Interviewer: What is the target, and where does the binder sit?

Designer: It is a VbhA antitoxin domain-containing protein from Deinococcus, possibly just one domain of it. The binder, a 116-residue nanobody, is modelled against a largely helical surface and an adjoining loop. Nothing here is measured in a lab: structures and outcomes alike are computed.

Interviewer: The target sequence is: MTTLDEQLRAQTEAGVVEAGAREKRRKMVRSVAHSSAMEGMPLGQDMRTMLDAYADGTMTTAEIQARLEAKYRR

The starting nanobody is: QVQLVESGGGLVRTGGSLRLSCAASGSISGILAYKWYRQAPGLQREWIATINNDGRTRYASSVEGRFTGSRENEETVYLYLNNLEPEDTAVYYCEVFMLGSGESYWGQGTQVTVSS

This is the structural model for those sequences.
């Protein structure tokens, strides 16, 4: 086994771990969307876009909160 | 780790008004909505209001038109209770579902008592 083989195996394992984390985030987003719809407040497009980015791992909860504060100032 | 503290409950006469507060502390960036519930003695906990961080609100039919929720900032929401009736007597709770942890967090509750 060479260093290249070890590197490929590590990259494969990292990909599996990220896929698991992504699926957990997707499940949470679906739960939020379902709950909101059942309350008669389906998610607006802006919120849906941010939650999809969160599920993909391209946006954190801190970034979502910052955008909400900027858009819906109090 | 988030902590919620409700306050503002008390004794009021029928027709009176109160303002409840829910204050969140700790890691709050995953909070997308605050929900208000109440529980009268011997009854099940009842959802009464949702205050979304996107500015929208929704109310249970039993309180719509009398109760108004508002968000002061990312850490604090209010519930204005107007035209109170004895049937509104309950412990009022706030709750959040935390995106990230996937858990719900509840405050200790604040007692509202409405006398005739």
């Amino acid at each position: 086994m060479t260093t290249l083989d070890e590197q490929l195996r590590a990259q494969t394992e990292a990909g599996v771990v990220e896929a698991g984390a992504r699926e957990k985030r997707r499940k949470m987003v679906r739960s939020v969307a379902h709950s909101s719809a059942m309350e008669g407040m389906p998610l607006g497009q802006d919120m849906r876009t941010m939650l999809d980015a969160y599920a993909d791992g391209t946006m954190t909860t801190a970034e979502i909160q910052a955008r909400l504060e900027a858009k819906y100032r109090r | 780790q988030v902590q919620l503290v409700e306050s503002g409950g008390g004794l009021v006469r029928t027709g009176g008004s109160l303002r409840l507060s829910c204050a969140a502390s700790g890691s709050i960036s995953g909070i997308l909505a605050y929900k208000w519930y109440r529980q009268a003695p011997g009854l099940q906990r009842e959802w009464i209001a949702t205050i979304n961080n996107d500015g929208r609100t929704r109310y249970a039919s039993s309180v719509e038109g009398r109760f108004t929720g508002s968000r002061e900032n990312e850490e604090t929401v209010y519930l204005y209770l107007n035209n109170l009736e004895p049937e509104d007597t309950a412990v009022y709770y706030c709750e959040v579902f935390m995106l990230g942890s996937g858990e719900s967090y509840w405050g200790q509750g604040t007692q509202v008592t409405v006398s005739s």

Numbering runs sequentially along each chain, with no antibody scheme. In the binder's CDR1, Lys35 forms a salt bridge with target Glu39. How does Lys35Arg affect the thermodynamic favourability of binding?

Designer: It is predicted to go down, so the starting design remains the current lead. The variant has no reliable placement on the target. Since the charge is preserved, I infer that arginine's larger head fits less well.

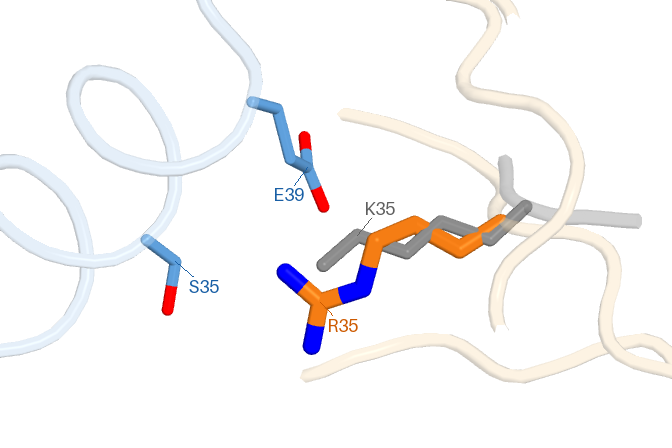
Lys35Arg with target Ser35 and Glu39, showing the old side chain in gray, the new one in orange and target residues in blue. Dashes in these pictures mark polar contacts in a single prediction; the description keeps to bonds found in a majority of the models.

Interviewer: Asp54, in CDR2, rests against target Tyr72. Say we engineer Asp54Phe into the binder. Gain, loss, or no real change?

Designer: A predicted loss. Pairing two aromatic rings sounds attractive, but the complex is too uncertain to show any such pairing. This position may prefer something small or polar.

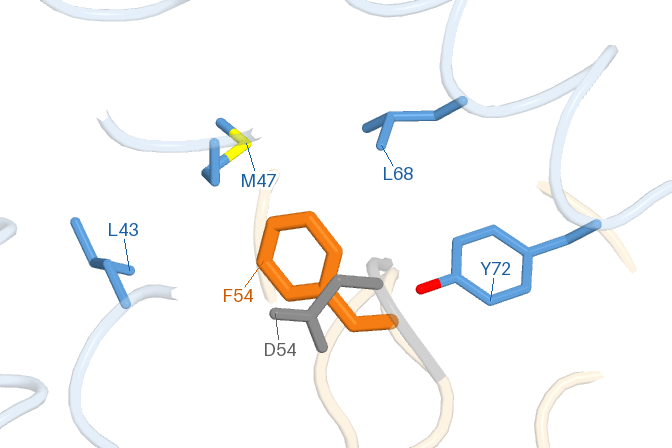
Asp54Phe with target Leu43, Met47, Leu68 and Tyr72.

Interviewer: Leu32, in CDR1, contacts target Leu51. How would Leu32Gly change the interaction?

Designer: It would be expected to weaken it greatly, and no dependable binding arrangement emerges. Glycine removes the hydrophobic side chain and loosens the backbone, and either could contribute.

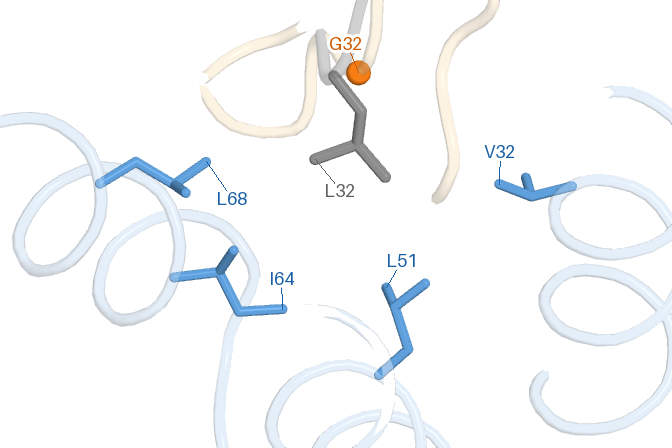
Leu32Gly, laid onto the earlier design's pose, with target Val32, Leu51, Ile64 and Leu68.

Interviewer: Arg56, in CDR2, lies against target Met41 and hydrogen-bonds to the backbone of Met41 and Pro42. Give me a call on Arg56Leu: keep, cut, or indifferent?

Designer: Cut; predicted binding worsens. The new contacts can't be read with confidence, but a leucine side chain cannot donate hydrogen bonds, and this design may depend on them.

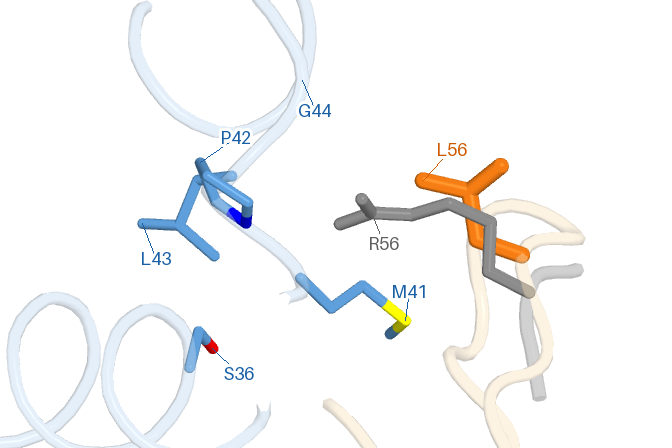
Arg56Leu with target Ser36 and the Met41 to Gly44 loop.

Interviewer: Thr50, also in CDR2, hydrogen-bonds to target Glu39 and touches Met41. Consider Thr50Arg. Does it raise, lower, or preserve binding?

Designer: It lowers predicted binding and leaves the nanobody's placement uncertain. A positive charge might suit the target's glutamate, but there is probably too little room for so long a side chain.

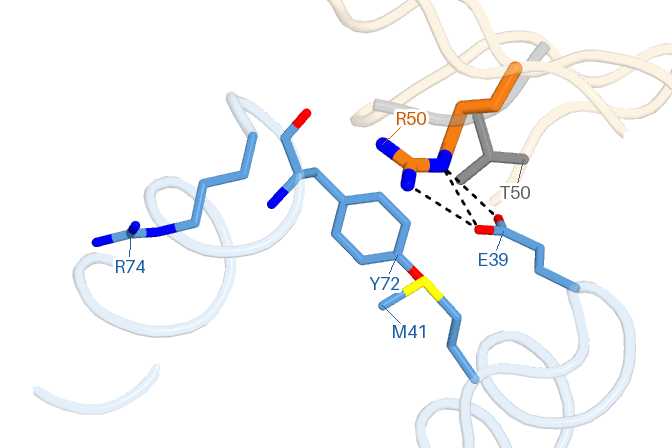
Thr50Arg with target Glu39, Met41, Tyr72 and Arg74.

Interviewer: Asn53, in CDR2, hydrogen-bonds to target Gln65. What does Asn53Tyr do to the favourability of binding?

Designer: It goes up in the prediction, and this variant becomes the current lead. Tyr53 nestles against target Met47, Leu68 and Tyr72 and hydrogen-bonds to the backbone of Gly44. Some contacts go, including the hydrogen bonds from binder Thr50 to target Glu39 and from binder Arg56 to the target's Met41 backbone. Covering that hydrophobic patch with a ring apparently outweighs them.

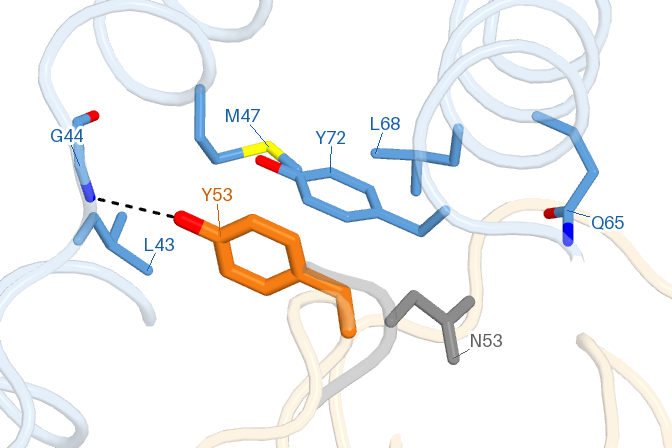
Asn53Tyr with target Gly44, Met47, Gln65, Leu68 and Tyr72.

Interviewer: With Tyr53 on that patch, say we put in Tyr53Ser. Gain, loss, or no real change?

Designer: A large predicted loss. Serine only grazes target Leu68 and Tyr72, and binder Leu32 loses contact with target Met47. Hydrogen bonds appear elsewhere, such as from binder Lys35 to target Ser35, but don't compensate. A hydroxyl seems of little use without the ring that fills the space and gives it reach.

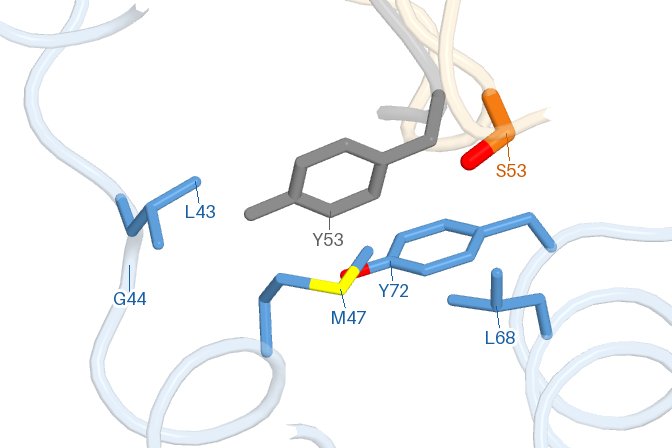
Tyr53Ser with target Leu43, Gly44, Met47, Leu68 and Tyr72.

Interviewer: In the current lead, binder Arg56 still touches target Met41 and bonds to the Pro42 backbone. How would Arg56Leu change the interaction now?

Designer: It likely wouldn't, by the prediction, so arginine stays. Leucine just brushes Met41, while binder Thr50 gains contact with target Glu39 and the binder's Gly100 backbone bonds to target Tyr54. The same change hurts the starting design, so perhaps Tyr53 makes the interface less dependent on Arg56.

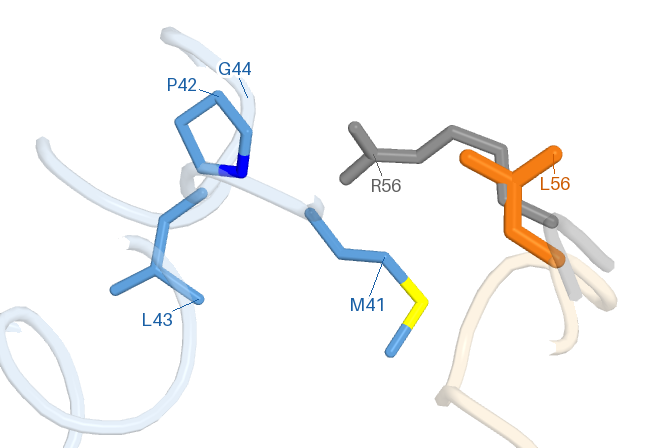
Arg56Leu with target Met41, Pro42, Leu43 and Gly44.

Interviewer: Ser29, in CDR1, sits against target Thr61. Your call on Ser29Leu: keep, cut, or indifferent?

Designer: Keep; modelled binding improves, and the current lead is now Ser29Leu+Asn53Tyr. Leucine lies along target Ala62 and Gln65. Binder Thr50 also recovers its hydrogen bond to target Glu39, and framework Glu74 gains one to target Gln65. The larger nonpolar side chain plausibly covers more of the helix and helps the rest settle.

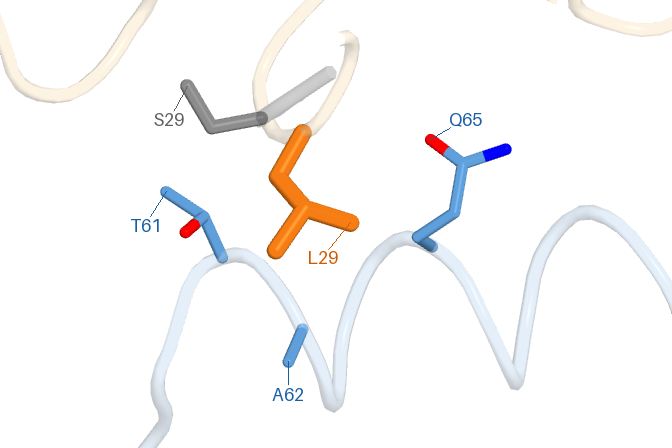
Ser29Leu with target Thr61, Ala62 and Gln65.

Interviewer: Binder Tyr53 retains its contacts and now has a backbone hydrogen bond to target Arg73 too. Consider Tyr53Arg. Does it raise, lower, or preserve binding?

Designer: It lowers predicted binding sharply, with no trustworthy geometry to inspect. Taken with asparagine and serine, this suggests that neither hydrogen bonding nor length is enough. The patch seems to want a large, uncharged ring.

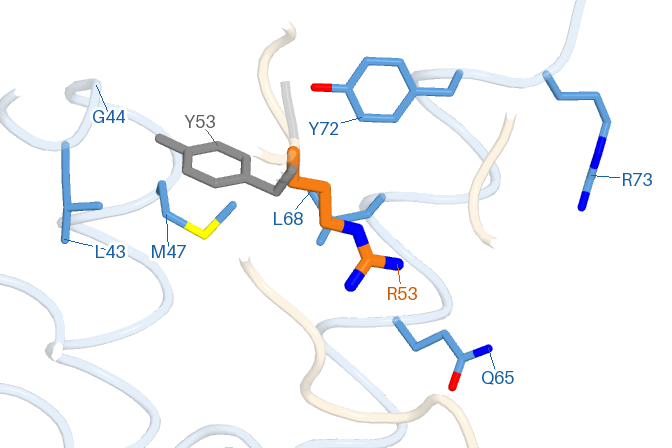
Tyr53Arg with target Gly44, Met47, Leu68, Tyr72 and Arg73.

Interviewer: Arg58, in CDR2, hydrogen-bonds to the backbone of target Glu39 and Gly40 and leans on Met41. How is the favourability of binding affected by Arg58Ala?

Designer: It is computed to go up, so Ala58 joins Leu29 and Tyr53 in the current lead. Alanine fits against target Glu39 and Met41. Framework Trp47 now touches and hydrogen-bonds to that glutamate, and binder Lys35 bonds to target Ser35. My inference is that arginine, despite its own hydrogen bonds, keeps its neighbours from closing in.

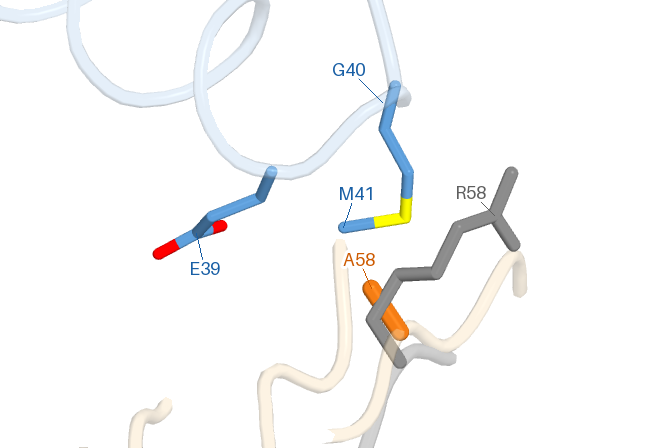
Arg58Ala with target Glu39, Gly40 and Met41.

Interviewer: In CDR3, Phe97 presses against target Met28 and Val32. Say we introduce Phe97Asp. Gain, loss, or no real change?

Designer: Loss, as modelled. Aspartate makes only glancing contact with target Val32 and Ser35. Contacts gained elsewhere, including binder Leu32 with target Val32 and binder Leu99 with target Leu51, don't make up for it. A short, charged group is probably a poor cover for this nonpolar stretch of helix.

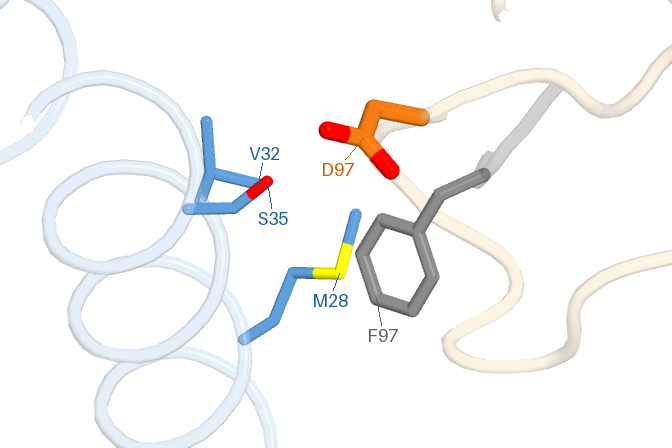
Phe97Asp with target Met28, Val32 and Ser35.

Interviewer: Back to binder Arg56, resting on target Met41 and bonded to the Pro42 backbone. How would Arg56Trp change the interaction?

Designer: It would weaken it substantially, according to the prediction. Tryptophan scarcely meets Met41 and makes no bond to Pro42. Binder Leu32, Tyr53 and Ala58 also lose contacts with target Leu51, Arg73 and Glu39, respectively. The rigid bulk may shift the whole interface.

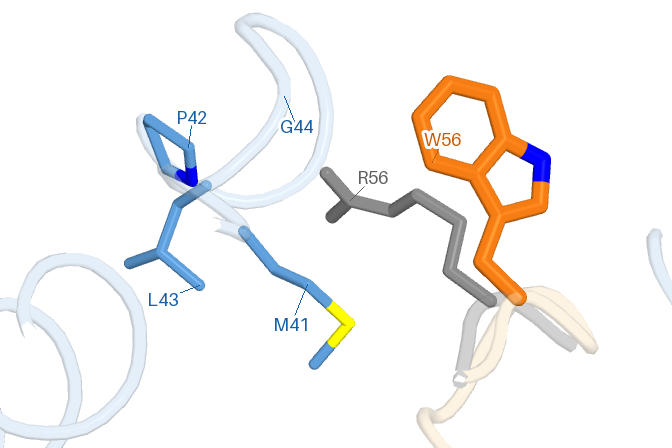
Arg56Trp with target Met41, Pro42, Leu43 and Gly44.

Interviewer: From the same arginine, with the same contacts, give me a call on Arg56Tyr: keep, cut, or indifferent?

Designer: Cut; expected binding is far worse. Tyrosine holds on to target Met41 but lacks the Pro42 bond, and distant contacts rearrange, with binder Leu99 trading target Met28 for Leu51. Leucine also lacks that bond yet is tolerated in an earlier lead, so I suspect aromatic shape is part of the trouble, though the backgrounds differ.

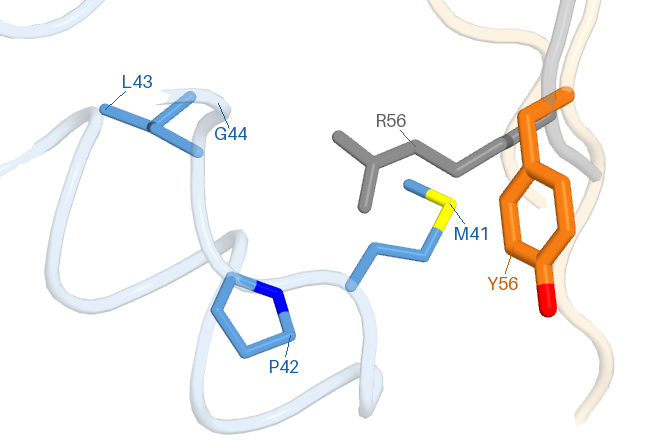
Arg56Tyr with target Met41, Pro42, Leu43 and Gly44.

Interviewer: Asn52, in CDR2, also touches target Met41. Consider Asn52Tyr. Does it raise, lower, or preserve binding?

Designer: It lowers computed binding a great deal. Tyrosine contacts target Ser36 and Met41 and hydrogen-bonds to Glu39, so its own contacts don't explain the result. However, binder Thr50 and Ala58 both come off Met41, and Tyr53 loses its bond to target Arg73. The ring may make room for itself at its neighbours' expense.

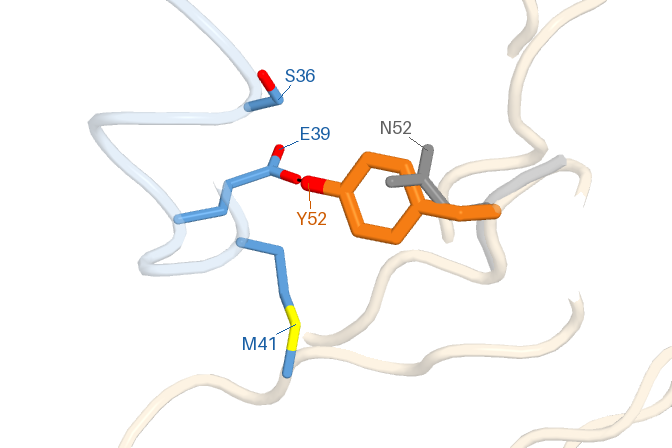
Asn52Tyr with target Ser36, Glu39 and Met41.

Interviewer: Binder Thr50 now sits against target Glu39 and Met41, hydrogen-bonded to the glutamate. What happens to the favourability of binding with Thr50Asn?

Designer: It goes down steeply in the prediction. Asparagine keeps the hydrogen bond and the Met41 contact but no longer packs against Glu39. That glutamate also loses its bond to binder Trp47 and its contact with Ala58. Since arginine fares poorly here too, threonine's compact, branched shape probably matters.

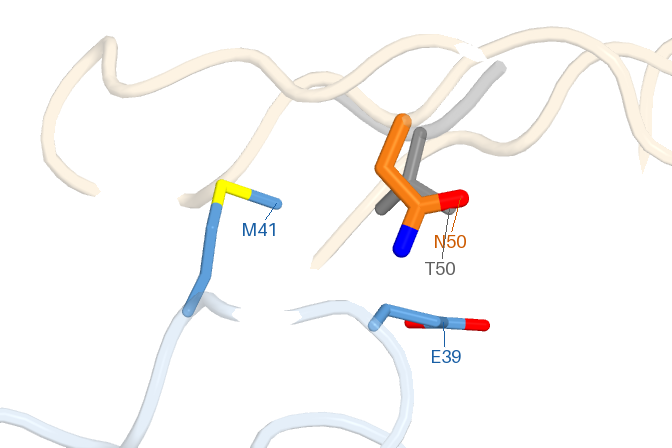
Thr50Asn with target Glu39 and Met41.

Interviewer: Ser101, in CDR3, only skims target Lys24 and Met28. Say we engineer in Ser101Arg. Gain, loss, or no real change?

Designer: No real change is predicted, so the current lead keeps serine. Arginine hardly reaches target Met28. The position seems to lie at the rim, where a long side chain can stay in solvent.

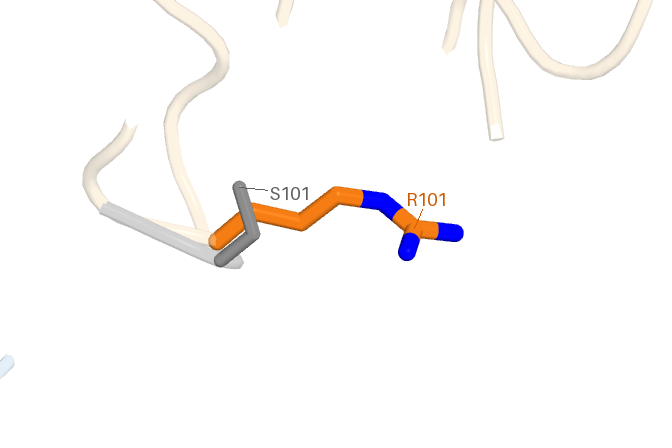
Ser101Arg, with no target residue close enough to be drawn.

Interviewer: Which design comes out best overall?

Designer: Ser29Leu+Asn53Tyr+Arg58Ala. It is predicted to bind far better than the starting nanobody, and its interface is modelled with confidence.

Its sequence is: QVQLVESGGGLVRTGGSLRLSCAASGSILGILAYKWYRQAPGLQREWIATINYDGRTAYASSVEGRFTGSRENEETVYLYLNNLEPEDTAVYYCEVFMLGSGESYWGQGTQVTVSS

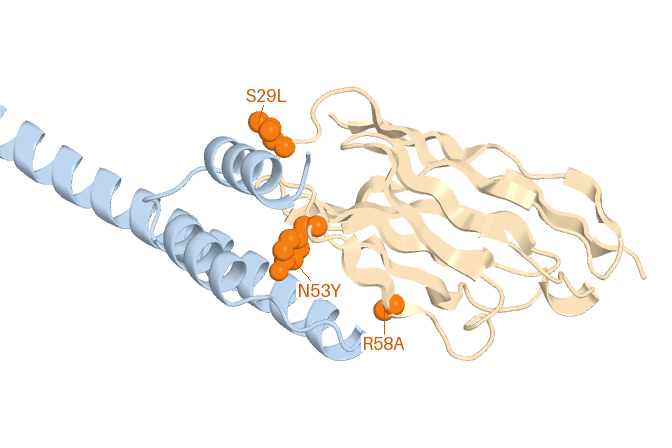
The whole final complex, with the target in pale blue, the binder in pale orange and the side chains changed by Ser29Leu+Asn53Tyr+Arg58Ala as orange spheres.

Interviewer: So what does this target want from a binder?

Designer: The predictions favour hydrophobic cover for its helices. That means tyrosine at binder position 53, against target Met47, Leu68 and Tyr72; leucine at 29, along target Ala62 and Gln65; leucine at 32, on target Met47 and Leu51; and phenylalanine at 97, over target Met28 and Val32.

Around target Glu39 and Met41, they favour compact binder residues: Thr50, Asn52 and Ala58, with Lys35 and Trp47 supplying a salt bridge and a hydrogen bond to the glutamate. Binder Asp54 and Arg56 are best retained, although leucine at 56 is tolerated in one background.

They disfavour aromatic rings at binder positions 52, 54 and 56, arginine at 35, 50, 53 and 58, and stripping the large side chains from 32, 53 or 97. Judge each change by the whole predicted interface, because a residue can gain contacts while its neighbours lose theirs.